# Editing a minibinder against a bacterial DUF4440 domain-containing protein

A tryptophan on a helix is the most distinctive residue of this site on a bacterial DUF4440 domain-containing protein. Valine, alanine and leucine side chains lie along the same helical stretch, and nearby strands carry arginines and lysines. Facing them is an 85-residue minibinder built of strands and loops.

Target: MGLKDGVNAAWDKALSPLFEEFSTEVQVQSVDKAATTVDPLYDEPVAEKVFTDPVMVHARVKLKKERLVLPGGEDIEIDGKVTVRSDELDAKGIALDIGSRVIFQSERYTVVHRETRAQVGEKFLLVRVAVVRETA

Starting binder: SHYSYDVEITPRKKGEDIAEMTIRIRRIDPNGRETAWVTATFTVNLDDDNDKPTEAELRLRFNPNEPEQRLRLRVYPFSLRSEVQ

Modelled complex:
Amino acid sequence: MGLKDGVNAAWDKALSPLFEEFSTEVQVQSVDKAATTVDPLYDEPVAEKVFTDPVMVHARVKLKKERLVLPGGEDIEIDGKVTVRSDELDAKGIALDIGSRVIFQSERYTVVHRETRAQVGEKFLLVRVAVVRETA
Amino acid sequence: SHYSYDVEITPRKKGEDIAEMTIRIRRIDPNGRETAWVTATFTVNLDDDNDKPTEAELRLRFNPNEPEQRLRLRVYPFSLRSEVQ
């Protein structure tokens, strides 16, 4: 194996341990649509959302108040961004989509935006979401 | 080429988004004889809000009788591009 190929192969093997070393544990909950009662006319919850059981994942968490411009031009204020490996979400059967909850350091956050793709390469894909702290 | 290489990369956290990467490389000739491990380190910034890559150039001398090889690395968050010179 040539030097360039050897270096690239060693890096590819290090990607998951590297991500985990620079990540922290968070809990993720998705909205359980089957258990959530919605108004059939507006597709809005009639009562409190029902969440799935929490699932622990490794995430990079960057808490920072900033303004995010959405497609369509609307501005929202967010409290941070959370990045998780796509393969970990798939393996654990949990969705990290708009409406999902992230629990970090005993604080609850709601996902308000999902980036189209946080792309690292064909083999190592990341999901990055914007979150807002939930009010009590 | 008639040579092959064993490569190991070991990350070590040095800060919030800063990793020190230790790379160990040994060269193997066609008869299976191995050089000693050559070790180098480089620092990477893994902040994914940063769109500028970290660049490093490693100088690898596998044998005192030979010219060093140069390995250029361009590191984006969780992605690597390399070039041997």

Nothing here is measured in a laboratory: the structures and the effects of the edits are all computed. Each variant is compared with the parent, the best design so far.

## L71I

What is the consequence of L71I for target engagement?

Prediction: probably no change.

On the binder's fifth strand, Leu71 rests against target Val7, whereas isoleucine meets target Leu3. One hydrophobic contact seems to substitute for another, and the starting design remains the parent.

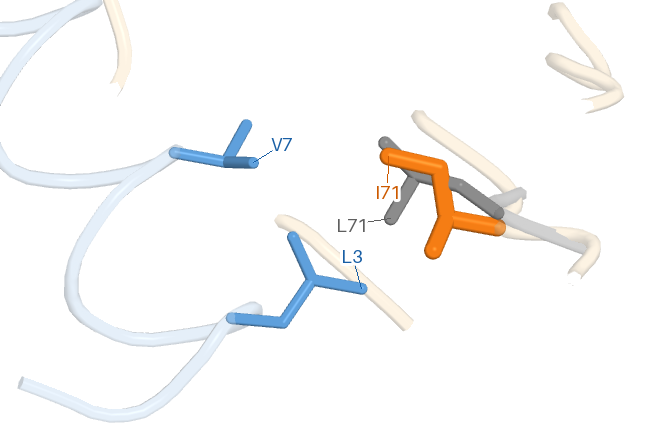
L71I beside target Leu3 and Val7, with the old side chain gray, the new one orange and target residues blue. The close-ups each come from a single predicted structure, whose polar contacts are dashed; some don't hold up in repeat predictions, and the text doesn't count them.

## I9E

How does binding shift, if at all, with I9E?

Prediction: it shifts downward.

Ile9, on the binder's first strand, covers target Ala10 and Trp11. Glutamate lies against target Leu18 instead, the binder moves, and its Tyr5 loses a backbone hydrogen bond to target Met1. A carboxylate is costly to strip of water, which probably makes it a poor cover for this nonpolar patch.

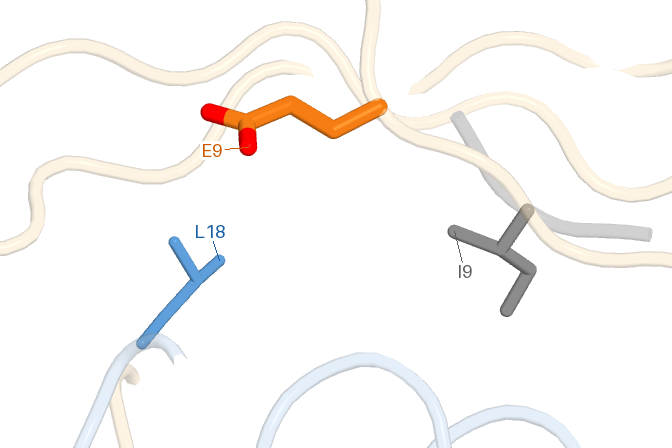
I9E near target Leu18, with the old binder laid onto the new pose.

## I9V/P11D

What does I9V/P11D do to the interaction?

Prediction: it loosens it greatly.

The binder again shifts. Its smaller Val9 meets target Ala14 in place of Ala10 and Trp11, while its Asp11 finds no lasting partner where Pro11 touches target Leu18. Both edits take hydrophobic surface from the first strand, so either could be responsible.

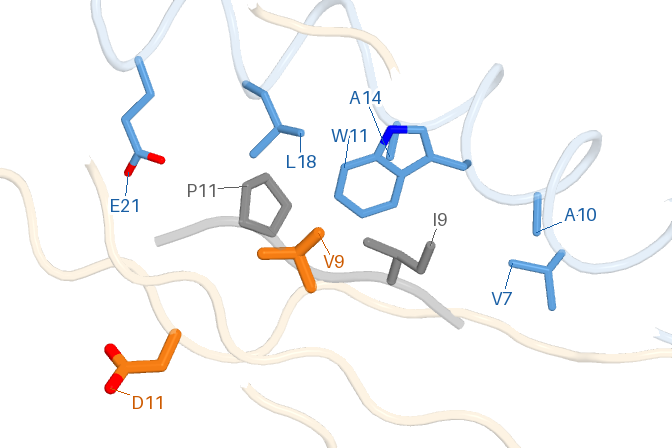
I9V/P11D with target Val7, Ala10, Trp11, Ala14, Leu18 and Glu21.

## P11K

Does P11K leave the target bound more firmly than the parent does?

Prediction: no, far less firmly.

The parent's Pro11 sits against target Leu18. With lysine, the complex cannot be placed reliably, so its contacts are unknown. Both charges now fare badly here, although aspartate comes with a second edit. Proline's compact nonpolar ring, or the backbone shape it imposes, may be what matters.

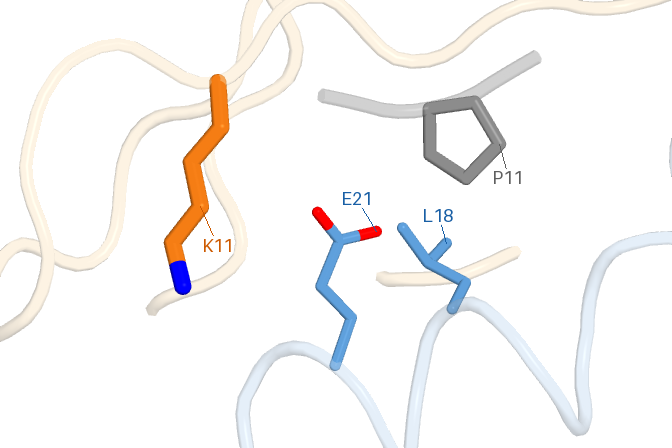
P11K near target Leu18 and Glu21, with the variant laid onto the earlier design's pose.

## V84L

Is V84L a gain or a loss for binding?

Prediction: seemingly neither.

Val84, at the end of the binder's sixth strand, leans on target Leu3 and Lys4. Leucine only grazes target Leu3, which suggests that close packing at this edge matters little in this parent.

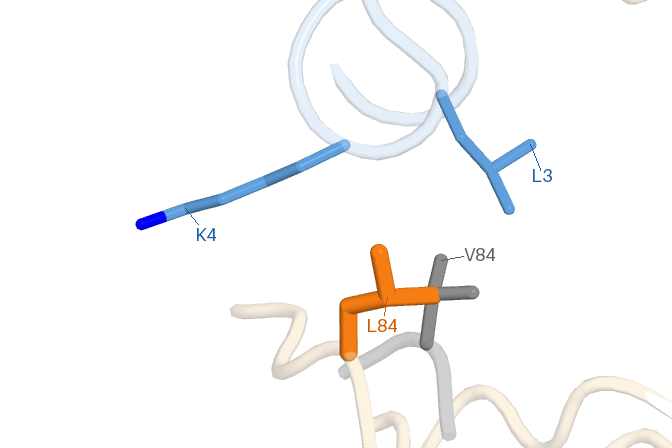
V84L beside target Leu3 and Lys4.

## I18Q/L60F

What verdict does I18Q/L60F earn?

Prediction: neutral; binding is flat.

Binder position 18, on the second strand, brushes target Phe22 as either isoleucine or glutamine. On the fourth strand, Leu60 skims target Leu3, and phenylalanine makes no lasting contact. Neither position seems to have much to lose.

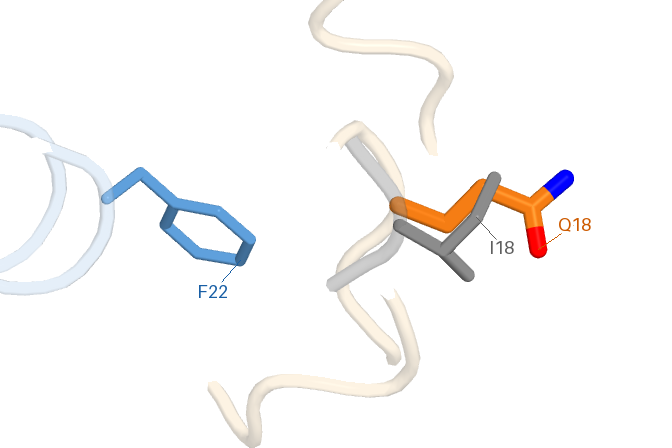
I18Q beside target Phe22.

## V7H

What follows for engagement from V7H?

Prediction: probably no change.

The binder's first-strand Val7 lies over target Gly6, Val7 and Ala10. Histidine keeps the glycine and alanine contacts. Those small residues plausibly leave room for a ring, and new packing elsewhere, such as binder Phe42 on target Trp11, may offset the loss.

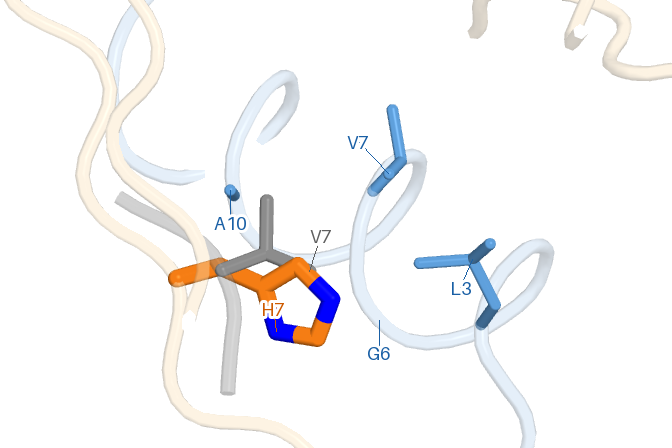
V7H with target Leu3, Gly6, Val7 and Ala10.

## A19V/M21K

Which way, if any, does A19V/M21K move binding?

Prediction: sharply downward.

On the parent's second strand, Ala19 meets target Phe22, and Met21 meets target Trp11 and Leu18. The variant yields no trustworthy arrangement of the complex. Lysine could bury a charge against the tryptophan, or valine could crowd the phenylalanine; the pair cannot tell us which.

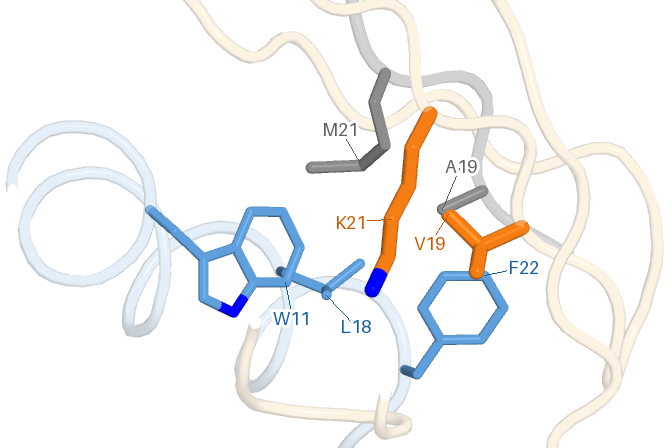
A19V/M21K with target Trp11, Leu18 and Phe22.

## L80M/V84G

How does L80M/V84G affect the interaction?

Prediction: nothing notable; it holds.

On the binder's sixth strand, Met80 preserves the leucine's contact with target Trp11 and also reaches target Val7. Gly84 gives up the valine's packing and hardly meets target Lys4. Either both edits are mild, or the flexible methionine compensates.

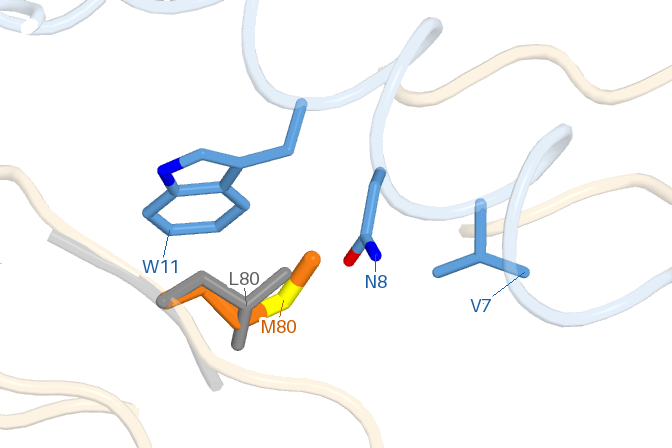
L80M with target Val7, Asn8 and Trp11.

## A36P/D48P

Is the target held more firmly with A36P/D48P?

Prediction: no, about as firmly.

Both edits fall in binder loops, and position 36 stays clear of the target. Asp48 forms a salt bridge with target Arg128, whereas proline simply rests against that arginine. The bridge appears dispensable in this parent, perhaps because water competes for exposed charges.

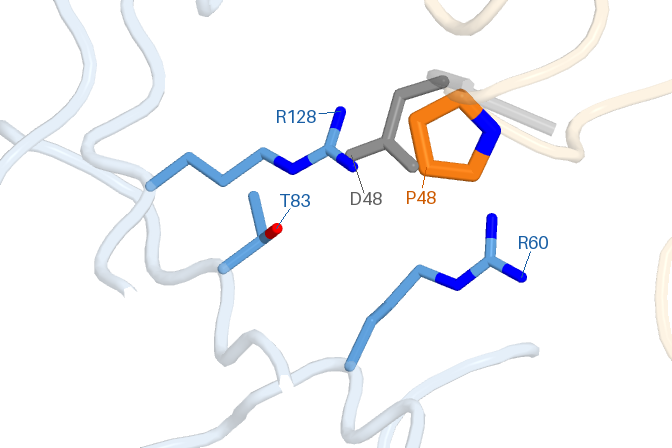
D48P with target Arg60, Thr83 and Arg128.

## V38I/F78M

Should we count V38I/F78M as a gain or a loss?

Prediction: seemingly a gain, and this variant becomes the parent.

Binder position 38, on the third strand, has no lasting target contact with either residue. Phe78, in a binder loop, touches target Leu15, Leu18, Phe19, Arg60 and Val120, while methionine settles on target Leu126. Meanwhile binder Phe42 and Val44 come against target Trp11.

Giving up the bulky ring may let the sheet sit better on the helix. Isoleucine could also help from within the binder, however, so the credit belongs to the pair.

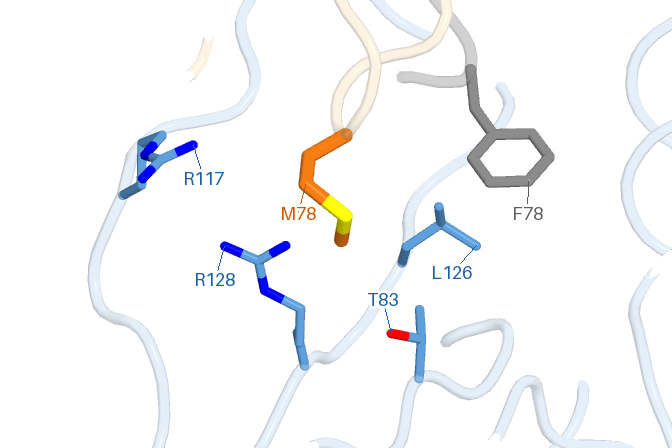
F78M with target Thr83, Arg117, Leu126 and Arg128, the old binder laid onto the new pose.

## S82A

What is the verdict on S82A?

Prediction: favourable; binding goes up, and S82A joins V38I/F78M in the parent.

Ser82, on the binder's sixth strand, hydrogen-bonds to target Asn8 in the starting design, but after V38I/F78M it lies against target Trp11. Alanine keeps that contact, and binder Val84 gains one with target Asn8. A small methyl group probably suits the tryptophan's ring better than a hydroxyl that needs a partner.

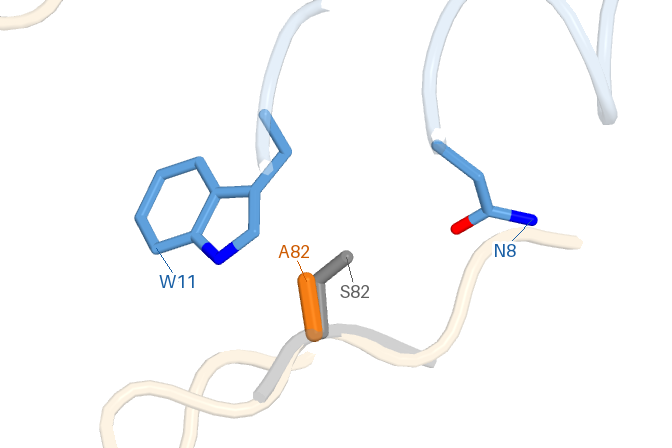
S82A beside target Asn8 and Trp11.

## D17L/I23M

What should we expect of D17L/I23M for engagement?

Prediction: probably weaker engagement.

Asp17, in a binder loop, forms salt bridges with target Arg60 and Lys62. Leucine cannot, and only brushes target Phe22 and Lys62. On the binder's second strand, Met23 keeps the isoleucine's contact with target Val7. The lost charge pairing is the likelier cause, though it is not tested alone.

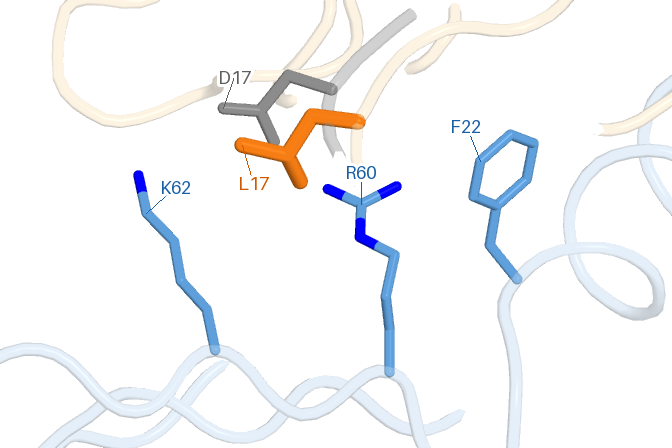
D17L with target Phe22, Arg60 and Lys62.

## A82E

Does binding shift with A82E?

Prediction: it shifts far downward.

Binder Ala82 fits against target Trp11, but glutamate leaves that contact and merely skims target Arg117. Binder Leu80 also loses its backbone hydrogen bond to the tryptophan. A long, charged side chain seems unable to occupy the spot that suits alanine.

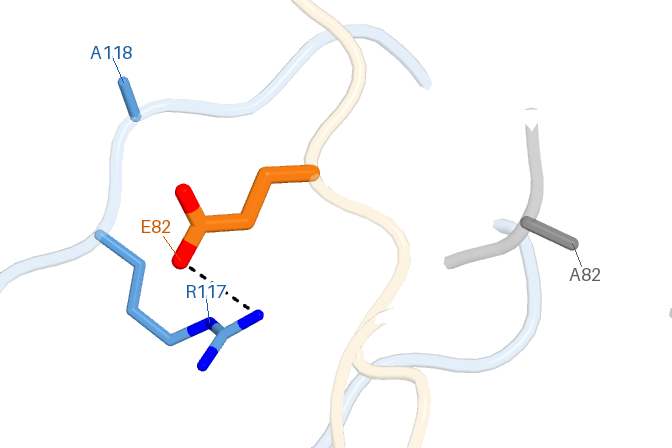
A82E near target Arg117 and Ala118, with the old binder laid onto the new pose.

## K13Q/A82T

What becomes of the interaction with K13Q/A82T?

Prediction: it loosens considerably.

On the binder's first strand, Gln13 keeps the lysine's backbone hydrogen bond to target Glu21 and its packing on target Glu21 and Phe22. Binder Thr82 still touches target Trp11 and adds a hydrogen bond to target Asn8.

These contacts do little to explain the drop. Threonine's branch may crowd the tryptophan, or the lysine's charge may be missed near the glutamate.

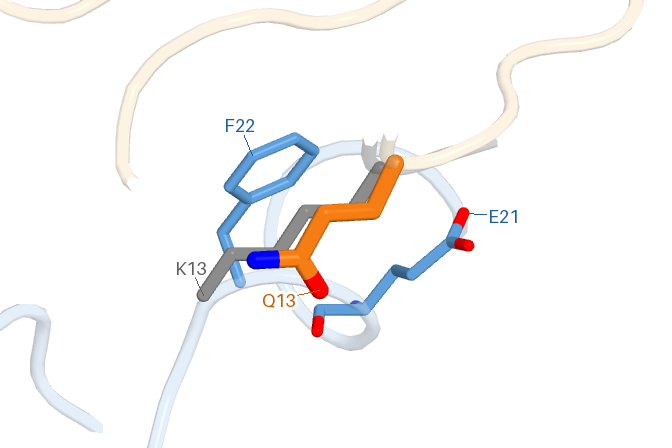
K13Q beside target Glu21 and Phe22.

## I25V/V84P

Does I25V/V84P give a firmer hold than the parent's?

Prediction: no, a much weaker one.

Shortening Ile25 on the binder's second strand nearly removes its contact with target Leu3. Binder Val84 now touches target Lys4, Val7 and Asn8, and proline keeps only the lysine. Since leucine and glycine are tolerated there in the earlier parent, the cause may be proline's backbone constraint, the changed parent or I25V.

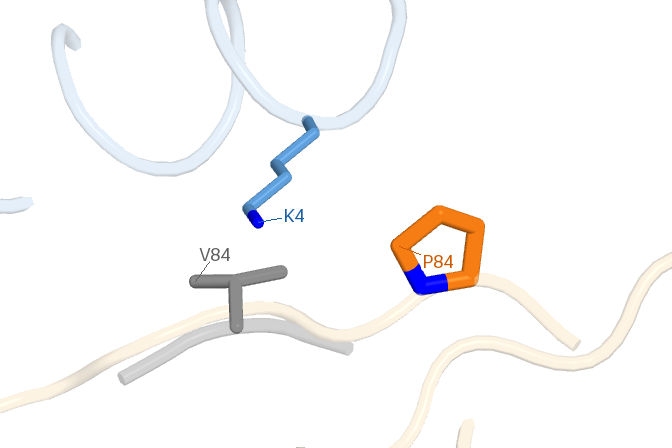
V84P beside target Lys4, with the old binder laid onto the new pose.

## M78F/A82P

Is M78F/A82P a step forward or back for binding?

Prediction: seemingly a large step back.

In this parent, Met78 lies along target Arg117 and Arg128, with a backbone hydrogen bond to the latter. Phenylalanine turns instead to target Leu18, Phe19, Phe22, Arg60 and Leu126. Binder Pro82 retains alanine's contact with target Trp11, but lacks the amide hydrogen that strands use for pairing. Either the repositioned loop or a distorted strand could be responsible.

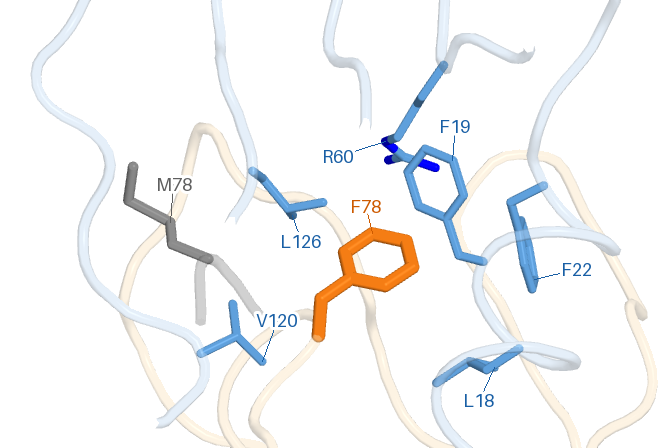
M78F with target Leu18, Phe19, Phe22, Arg60, Val120 and Leu126, the old binder laid onto the new pose.

## V7S/D48V

How should we judge V7S/D48V?

Prediction: strongly unfavourable; binding goes down.

Binder Ser7 scarcely reaches target Gly6, Val7 and Ala10, which valine covers. Binder Asp48 now pairs with target Arg60, Lys62 and Arg128, and Val48 keeps only a backbone hydrogen bond to Arg128. The aspartate may matter more than when proline replaces it in the starting design, but the thinner packing at position 7 could also explain the loss.

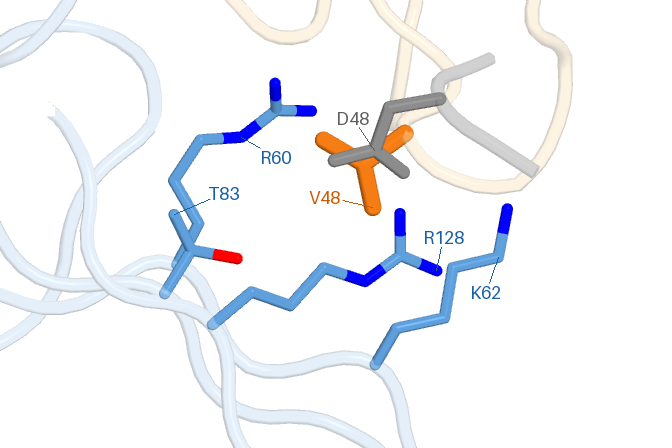
D48V with target Arg60, Lys62, Thr83 and Arg128.

## What this target wants from a binder

The best design carries V38I/F78M/S82A. It is predicted to bind far better than the starting design, with a confidently modelled interface.

Final binder: SHYSYDVEITPRKKGEDIAEMTIRIRRIDPNGRETAWITATFTVNLDDDNDKPTEAELRLRFNPNEPEQRLRLRVYPMSLRAEVQ

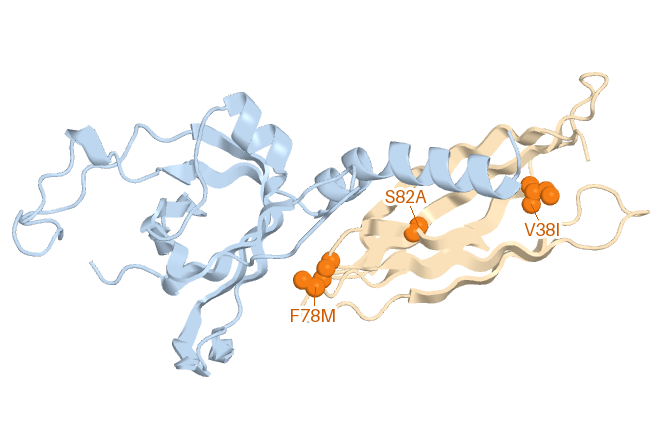
The final complex, with the target pale blue, the binder pale orange and side chains that differ from the start as orange spheres.

The predictions favor a hydrophobic sheet laid along the target's helical face. Binder Ile9, Met21, Phe42, Val75 and Ala82 surround target Trp11, and binder Pro11 meets target Pro17 and Leu18. The clearest single-edit lessons are to keep position 9 hydrophobic, retain proline at 11 and make 82 small and nonpolar. Every variant with a charge at binder position 9, 11, 21 or 82 is predicted to bind more weakly, though some carry a second edit.

Beside that face, the models favor acidic loops, with binder Asp17 and Asp48 pairing with target Arg60 and Lys62, and Asp48 also with target Arg128. They prefer flexible methionine at binder position 78, together with Ile38. These preferences rest on paired edits and are less certain.

Binder positions 18, 36, 60 and 71 accept the replacements tried in the starting design, as do 7 and 84 for histidine and for leucine or glycine, respectively. The predictions give reason to avoid charge against the tryptophan, and to be wary of proline in the sixth strand, thinner packing on the helix and stripping acids from the improved design's loops.